Client: The target is a DinB-like domain-containing protein from Deinococci, with this sequence: MDTRFLARFGRTPADALARLEAELDAFEAQARRLEAQGRWTQAPASGGWSPAQIAEHVLKVNVGCSKAVHLLRSGRDLPPLPRVPGSYQDGRRQSPPAMLPGDGQPWASLEAAWQQARTRLHAAVQAEGPWPDDRCIFHPFLEDLNALQWLQMAAYHTAHHRGQLPAD

My starting design is a 79-residue minibinder: MKEVPLLKYVKDPKLRTSIASGLWYAVINGEDSPDSNARKVESTPEYTRFLFNYKDDDGNKRTLSLKLDKDGEIFVLLD

What does the site look like?

Consultant: It centres on a proline-rich target loop, P79 to V84, along with P96 to M99 and a neighbouring helix. Binder helix 1 lies across it, setting W24 among target G64, L81, P82, M99, I137 and W150, while the binder's strands meet the loop. The structures and all effects on binding come from a model, with nothing measured in an assay.

Client: What happens with V41T and T48L in the binder?

Consultant: V41, on strand 2, has no lasting contact with the target, and T48, on strand 3, just grazes target P80. Predicted binding is stronger, so this design becomes the parent, the one to which new mutations are added. L48 now rests against P80, while T41 stays out of the interface. Leucine plausibly suits the nonpolar proline ring better than threonine does, though neither mutation is tested alone.

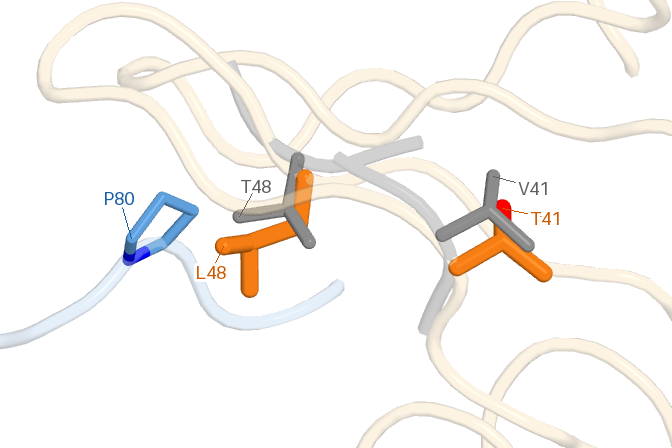
T48L and V41T with target P80; old side chains are gray, new ones orange and target residues blue. The close-ups each come from a single predicted structure, whose polar contacts are dashed; the text goes by what most predictions agree on, which may be fewer bonds.

Client: How about L48M with K70V?

Consultant: Both positions meet target P80, L48 firmly and the loop residue K70 only faintly. The modelled interface deteriorates sharply. M48 and V70 keep much the same contacts, which leaves the loss unexplained. Methionine's greater flexibility or the removal of a surface charge could contribute.

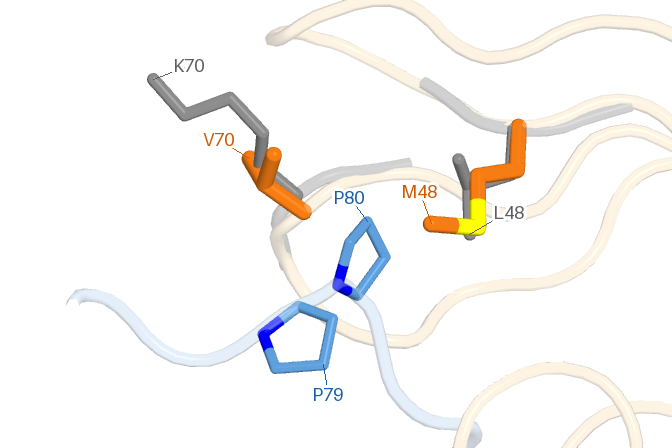
L48M and K70V beside target P79 and P80.

Client: And A20N on its own?

Consultant: A20, in helix 1, puts its methyl group against target V84. This design is expected to be a much weaker binder than the parent. N20 still touches V84 and even adds a hydrogen bond to its backbone. That bond probably fails to repay the cost of stripping water from a larger, polar side chain and fitting it beside a valine.

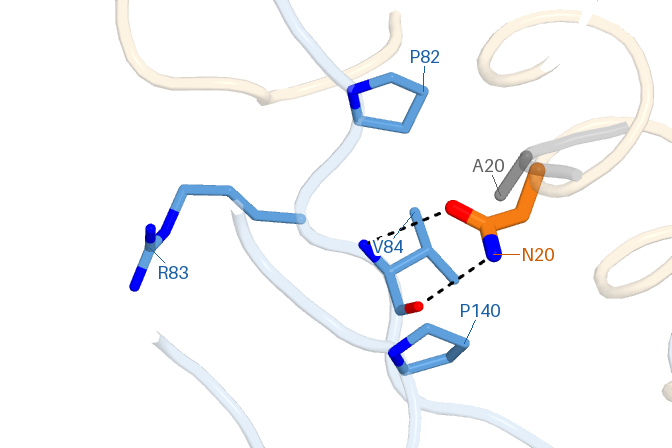
A20N with target P82, R83, V84 and P140.

Client: What do S18L and L68W do together?

Consultant: S18, in helix 1, lies against target P97, and L68, on strand 4, covers target P80, L81 and P82. The predicted effect is strongly negative. The binder can no longer be placed reliably, so there are no new contacts to read. Tryptophan may be too bulky for the space beside the loop, but S18L could also be responsible.

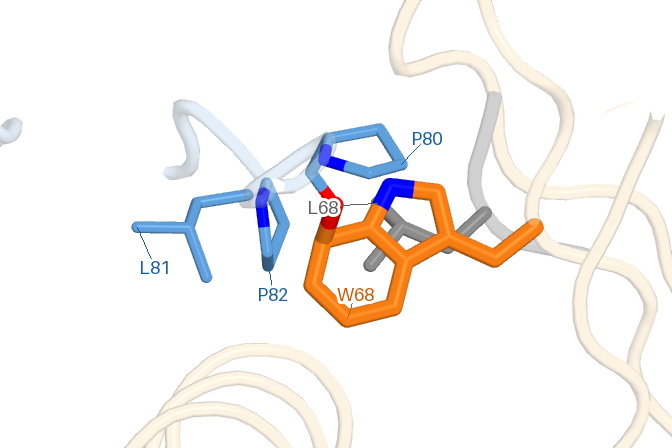
L68W with target P80, L81 and P82.

Client: Suppose the parent takes R16E and G72P.

Consultant: R16, in helix 1, brushes target V84, while G72, on strand 5, shares a backbone hydrogen bond with target R83. The pair is predicted to impair binding severely, and the arrangement of the complex becomes uncertain. Proline lacks an amide hydrogen and restricts the backbone, so it may disrupt the pairing with R83. The charge reversal at position 16 cannot be ruled out.

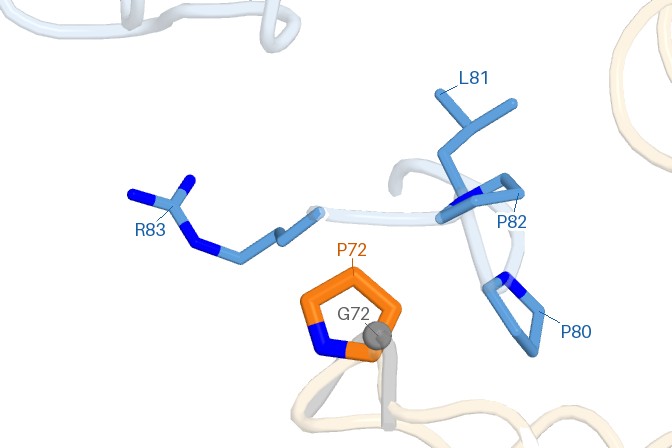
G72P, laid onto the parent's pose, with target P80 to R83.

Client: What about L68S alone?

Consultant: This replaces the leucine that spans target P80 to P82. Predicted binding is far weaker. S68 forms a hydrogen bond to the backbone of P80 but gives up the broad nonpolar contact. As a single mutation it shows that this position matters, most likely because leucine buries a hydrophobic surface that serine is too small and polar to cover.

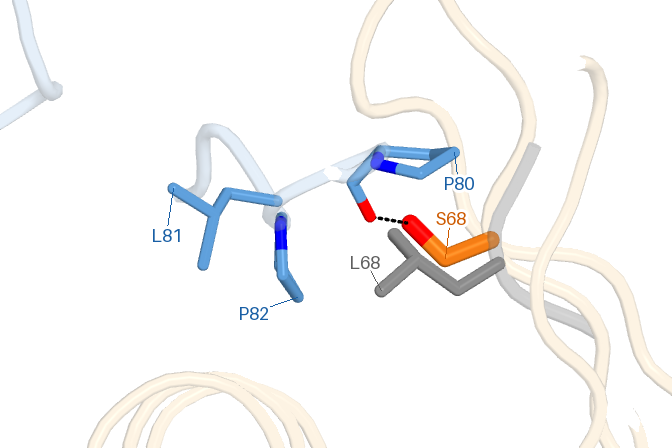
L68S beside target P80, L81 and P82.

Client: How does A20I with L68N fare?

Consultant: In the parent, A20 meets target V84 and L68 meets P80 to P82 on the same loop. The modelled interface deteriorates greatly, and no dependable placement emerges. A polar asparagine at 68 may share serine's problem, and a branched isoleucine may crowd the spot that alanine fills. Their effects cannot be separated here.

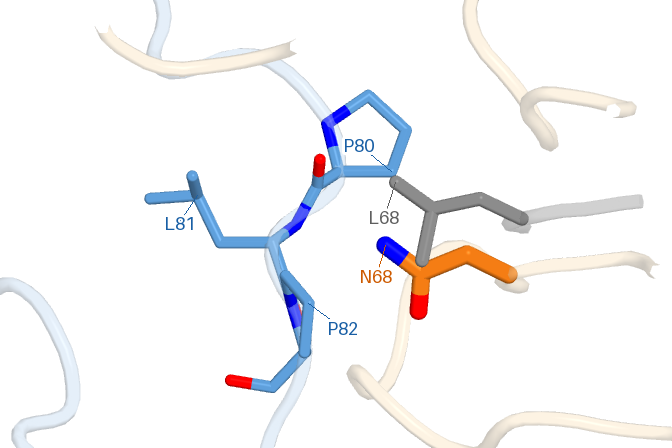
L68N with target P80, L81 and P82.

Client: What does T17S do?

Consultant: T17, in helix 1, sits against target G86 and S87 in the parent. The mutation is predicted to improve binding, and it joins V41T and T48L in the new parent. S17 makes only light contact with target S87, P96 and P97, so added packing does not account for the gain. Losing threonine's methyl group may let the helix settle more comfortably, but that is a guess.

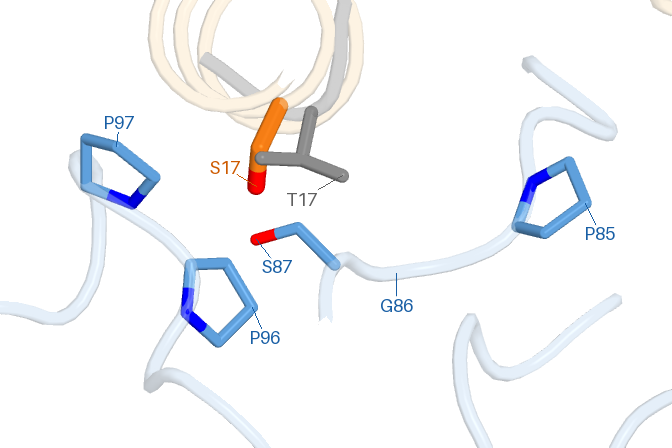
T17S among target P85, G86, S87, P96 and P97.

Client: And if N29W is added to that?

Consultant: N29, at the end of helix 1, leans on target K67. The predicted effect is negative, so the parent keeps its asparagine. W29 retains K67 and also reaches target V63, yet the wider contact brings no benefit. Perhaps this edge of the site, beside a charged lysine, suits a small polar group better than a large ring.

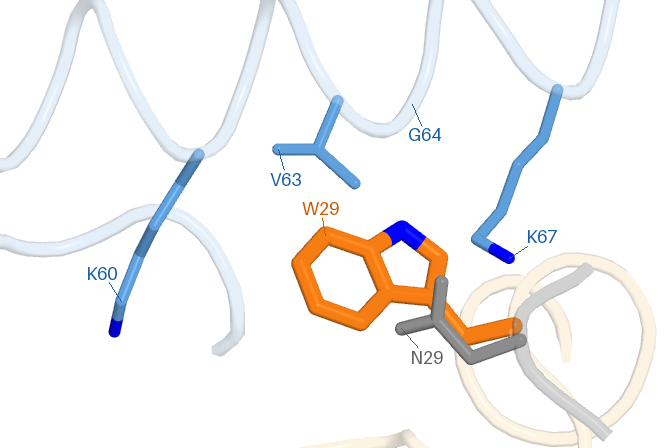
N29W with target K60, V63, G64 and K67.

Client: What comes of L68K with G72W?

Consultant: L68 supplies the nonpolar contact with target P80 to P82, and G72 the backbone bond to R83. The design is expected to be a far weaker binder, and its position on the target is unresolved. Lysine would bring a charge to a hydrophobic patch, while tryptophan might not fit where glycine approaches the loop. Either could be enough.

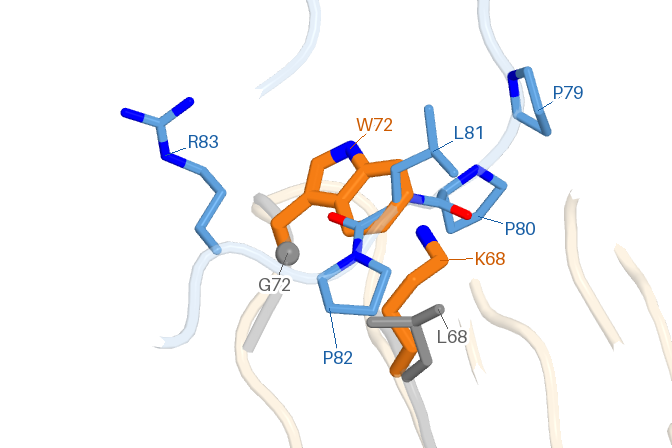
G72W and L68K, laid onto the parent's pose, with target P79 to R83.

Client: How about L48M together with L68F?

Consultant: Both leucines touch target P80, and L68 extends to L81 and P82. Predicted binding is much weaker. M48 and F68 reach those same residues, so the contacts alone give no reason. Shape may matter as well as hydrophobicity, since a flat ring or an unbranched chain fills space differently from leucine. Still, L48M also appears in the unfavourable pair with K70V, so phenylalanine cannot be singled out.

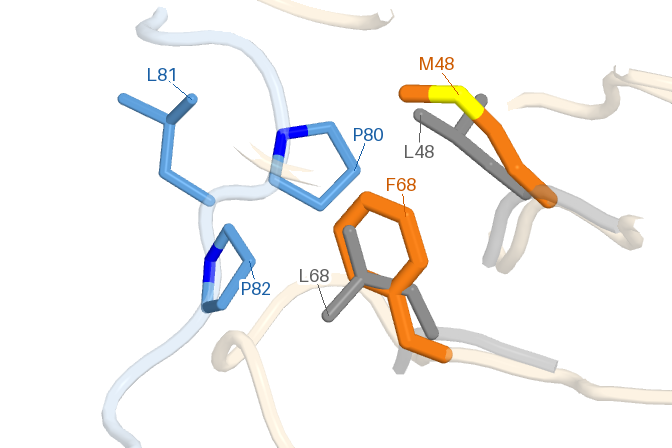
L68F and L48M with target P80, L81 and P82.

Client: What about P13E and S17F?

Consultant: Both are in helix 1, where P13 skims target S87, and S17 lightly meets S87, P96 and P97. Predicted binding is about the same, and the parent stays. E13 now presses against S87, and F17 spreads over target G86, S87, S95, P96, P97, P140 and F141. Why so much extra contact yields nothing is unclear; the cost of accommodating the ring may offset it.

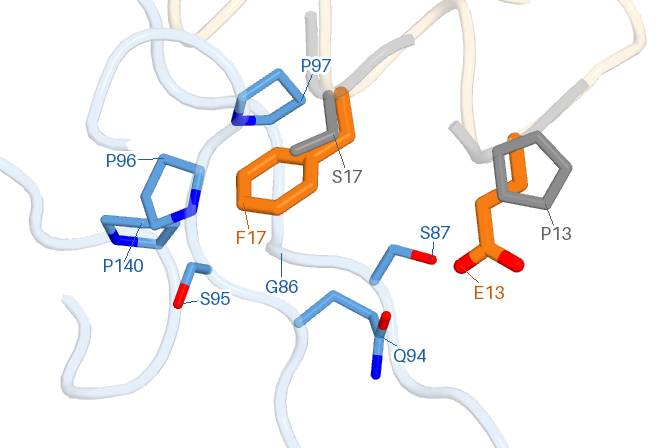
S17F and P13E with target G86, S87, Q94 to P97 and P140.

Client: And P13E by itself?

Consultant: Here only the proline, with its glancing contact to target S87, is replaced. The predicted effect is essentially neutral, and the mutation is not kept. E13 again lies against S87, apparently a peripheral contact. Set beside the previous design, this suggests that S17F is also roughly neutral and that position 17 has room for a large side chain.

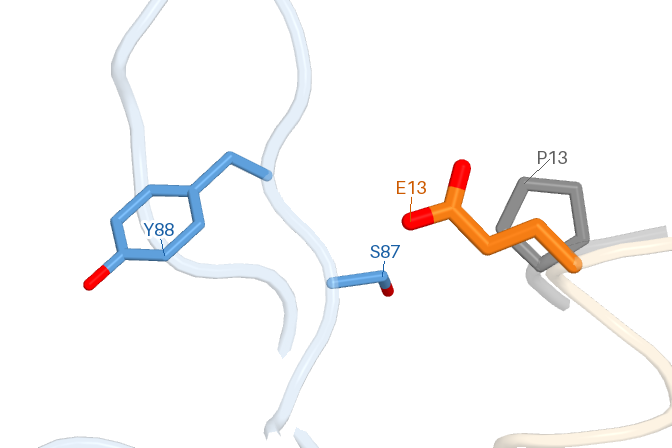
P13E beside target S87 and Y88.

Client: What happens with L68R?

Consultant: The leucine over target P80, L81 and P82 gives way to a long, charged side chain. This is predicted to impair binding heavily, leaving no trustworthy arrangement of the two proteins. Those target side chains offer arginine no opposite charge. Together with L68S, the result points to a need for nonpolar packing here.

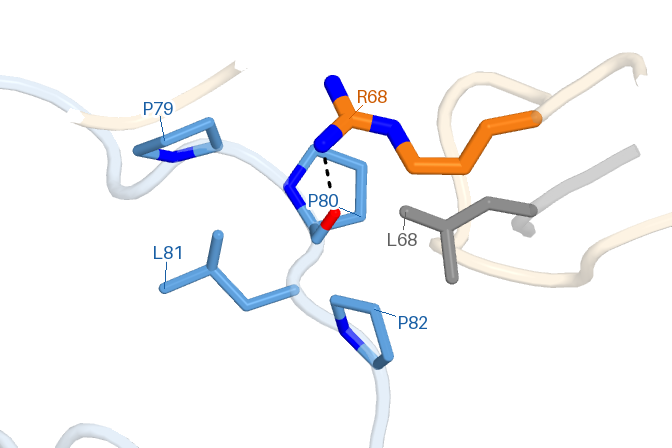
L68R with target P79 to P82.

Client: How do I28N and I74L turn out?

Consultant: I28, in helix 1, contacts target K67 and L81, while I74, on strand 5, contacts target P82 and V84. The modelled interface deteriorates badly. N28 only skirts K67, L71 and L81, and L74 keeps little contact with P82 and V84. Packing loosens in both places, probably through lost hydrophobic surface at 28 and shifted branching at 74, though each mutation's share is unknown.

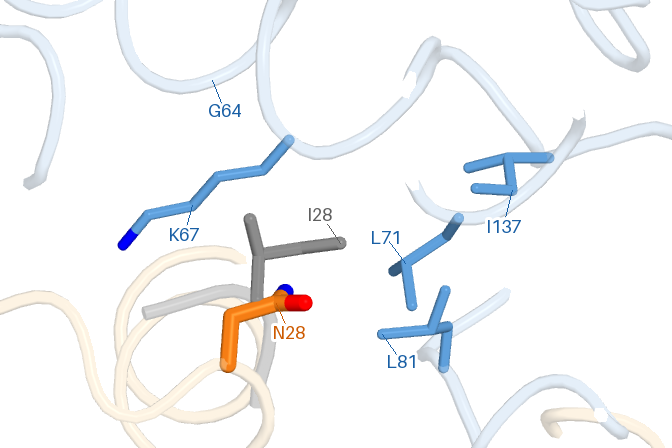
I28N with target G64, K67, L71, L81 and I137.

Client: What does L23F do?

Consultant: L23, in helix 1, is just within reach of target P82. The design is expected to be a weaker binder. F23 settles onto P82, but binder I74 loses its own contact with that proline. The ring seems to displace a well-placed neighbour, trading an existing contact for a less useful one.

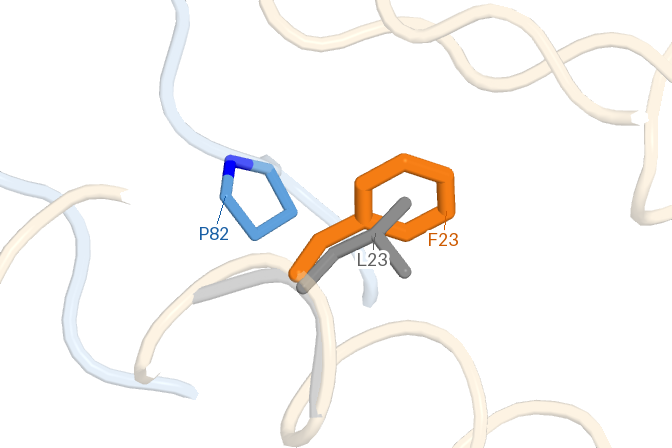
L23F beside target P82.

Client: Which design is best overall?

Consultant: The one carrying T17S, V41T and T48L. Its predicted binding is far stronger than that of the starting design, and its interface is modelled with confidence. Its sequence is: MKEVPLLKYVKDPKLRSSIASGLWYAVINGEDSPDSNARKTESTPEYLRFLFNYKDDDGNKRTLSLKLDKDGEIFVLLD

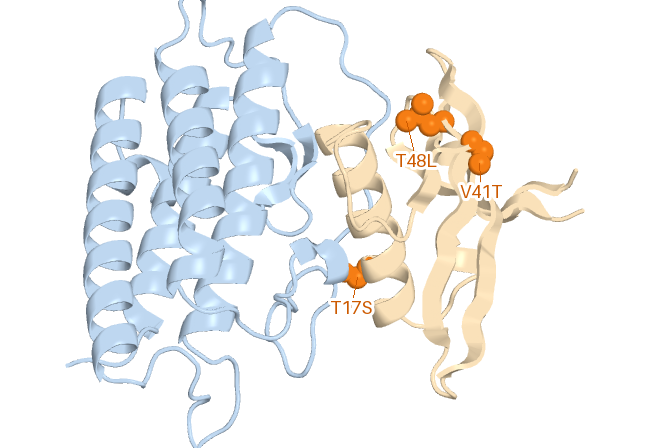
The final complex, with the target pale blue, the binder pale orange and the side chains from T17S, V41T and T48L as orange spheres.

Client: So what does this target want from a binder?

Consultant: The predictions favor a close-fitting aliphatic surface against the target loop from P79 to V84. On the binder, that means leucine at 68, probably leucine at 48 and isoleucine at 28 and 74, a small alanine at 20, and glycine at 72 for the backbone bond to target R83. The evidence is firmest for 68 and 20, since the others change only in pairs. Binder W24, S21, Y25 and V27 also carry the modelled interface, although no design varies them. Toward the edges, serine is preferred to threonine at 17, and asparagine to tryptophan at 29.

The predictions argue against polar or charged side chains on the loop's nonpolar surface, large rings at binder positions 23 and 29 and, less certainly, replacing G72 or putting methionine at 48. An added hydrogen bond or a wider contact is not enough in itself: the favored designs keep the existing hydrophobic fit intact.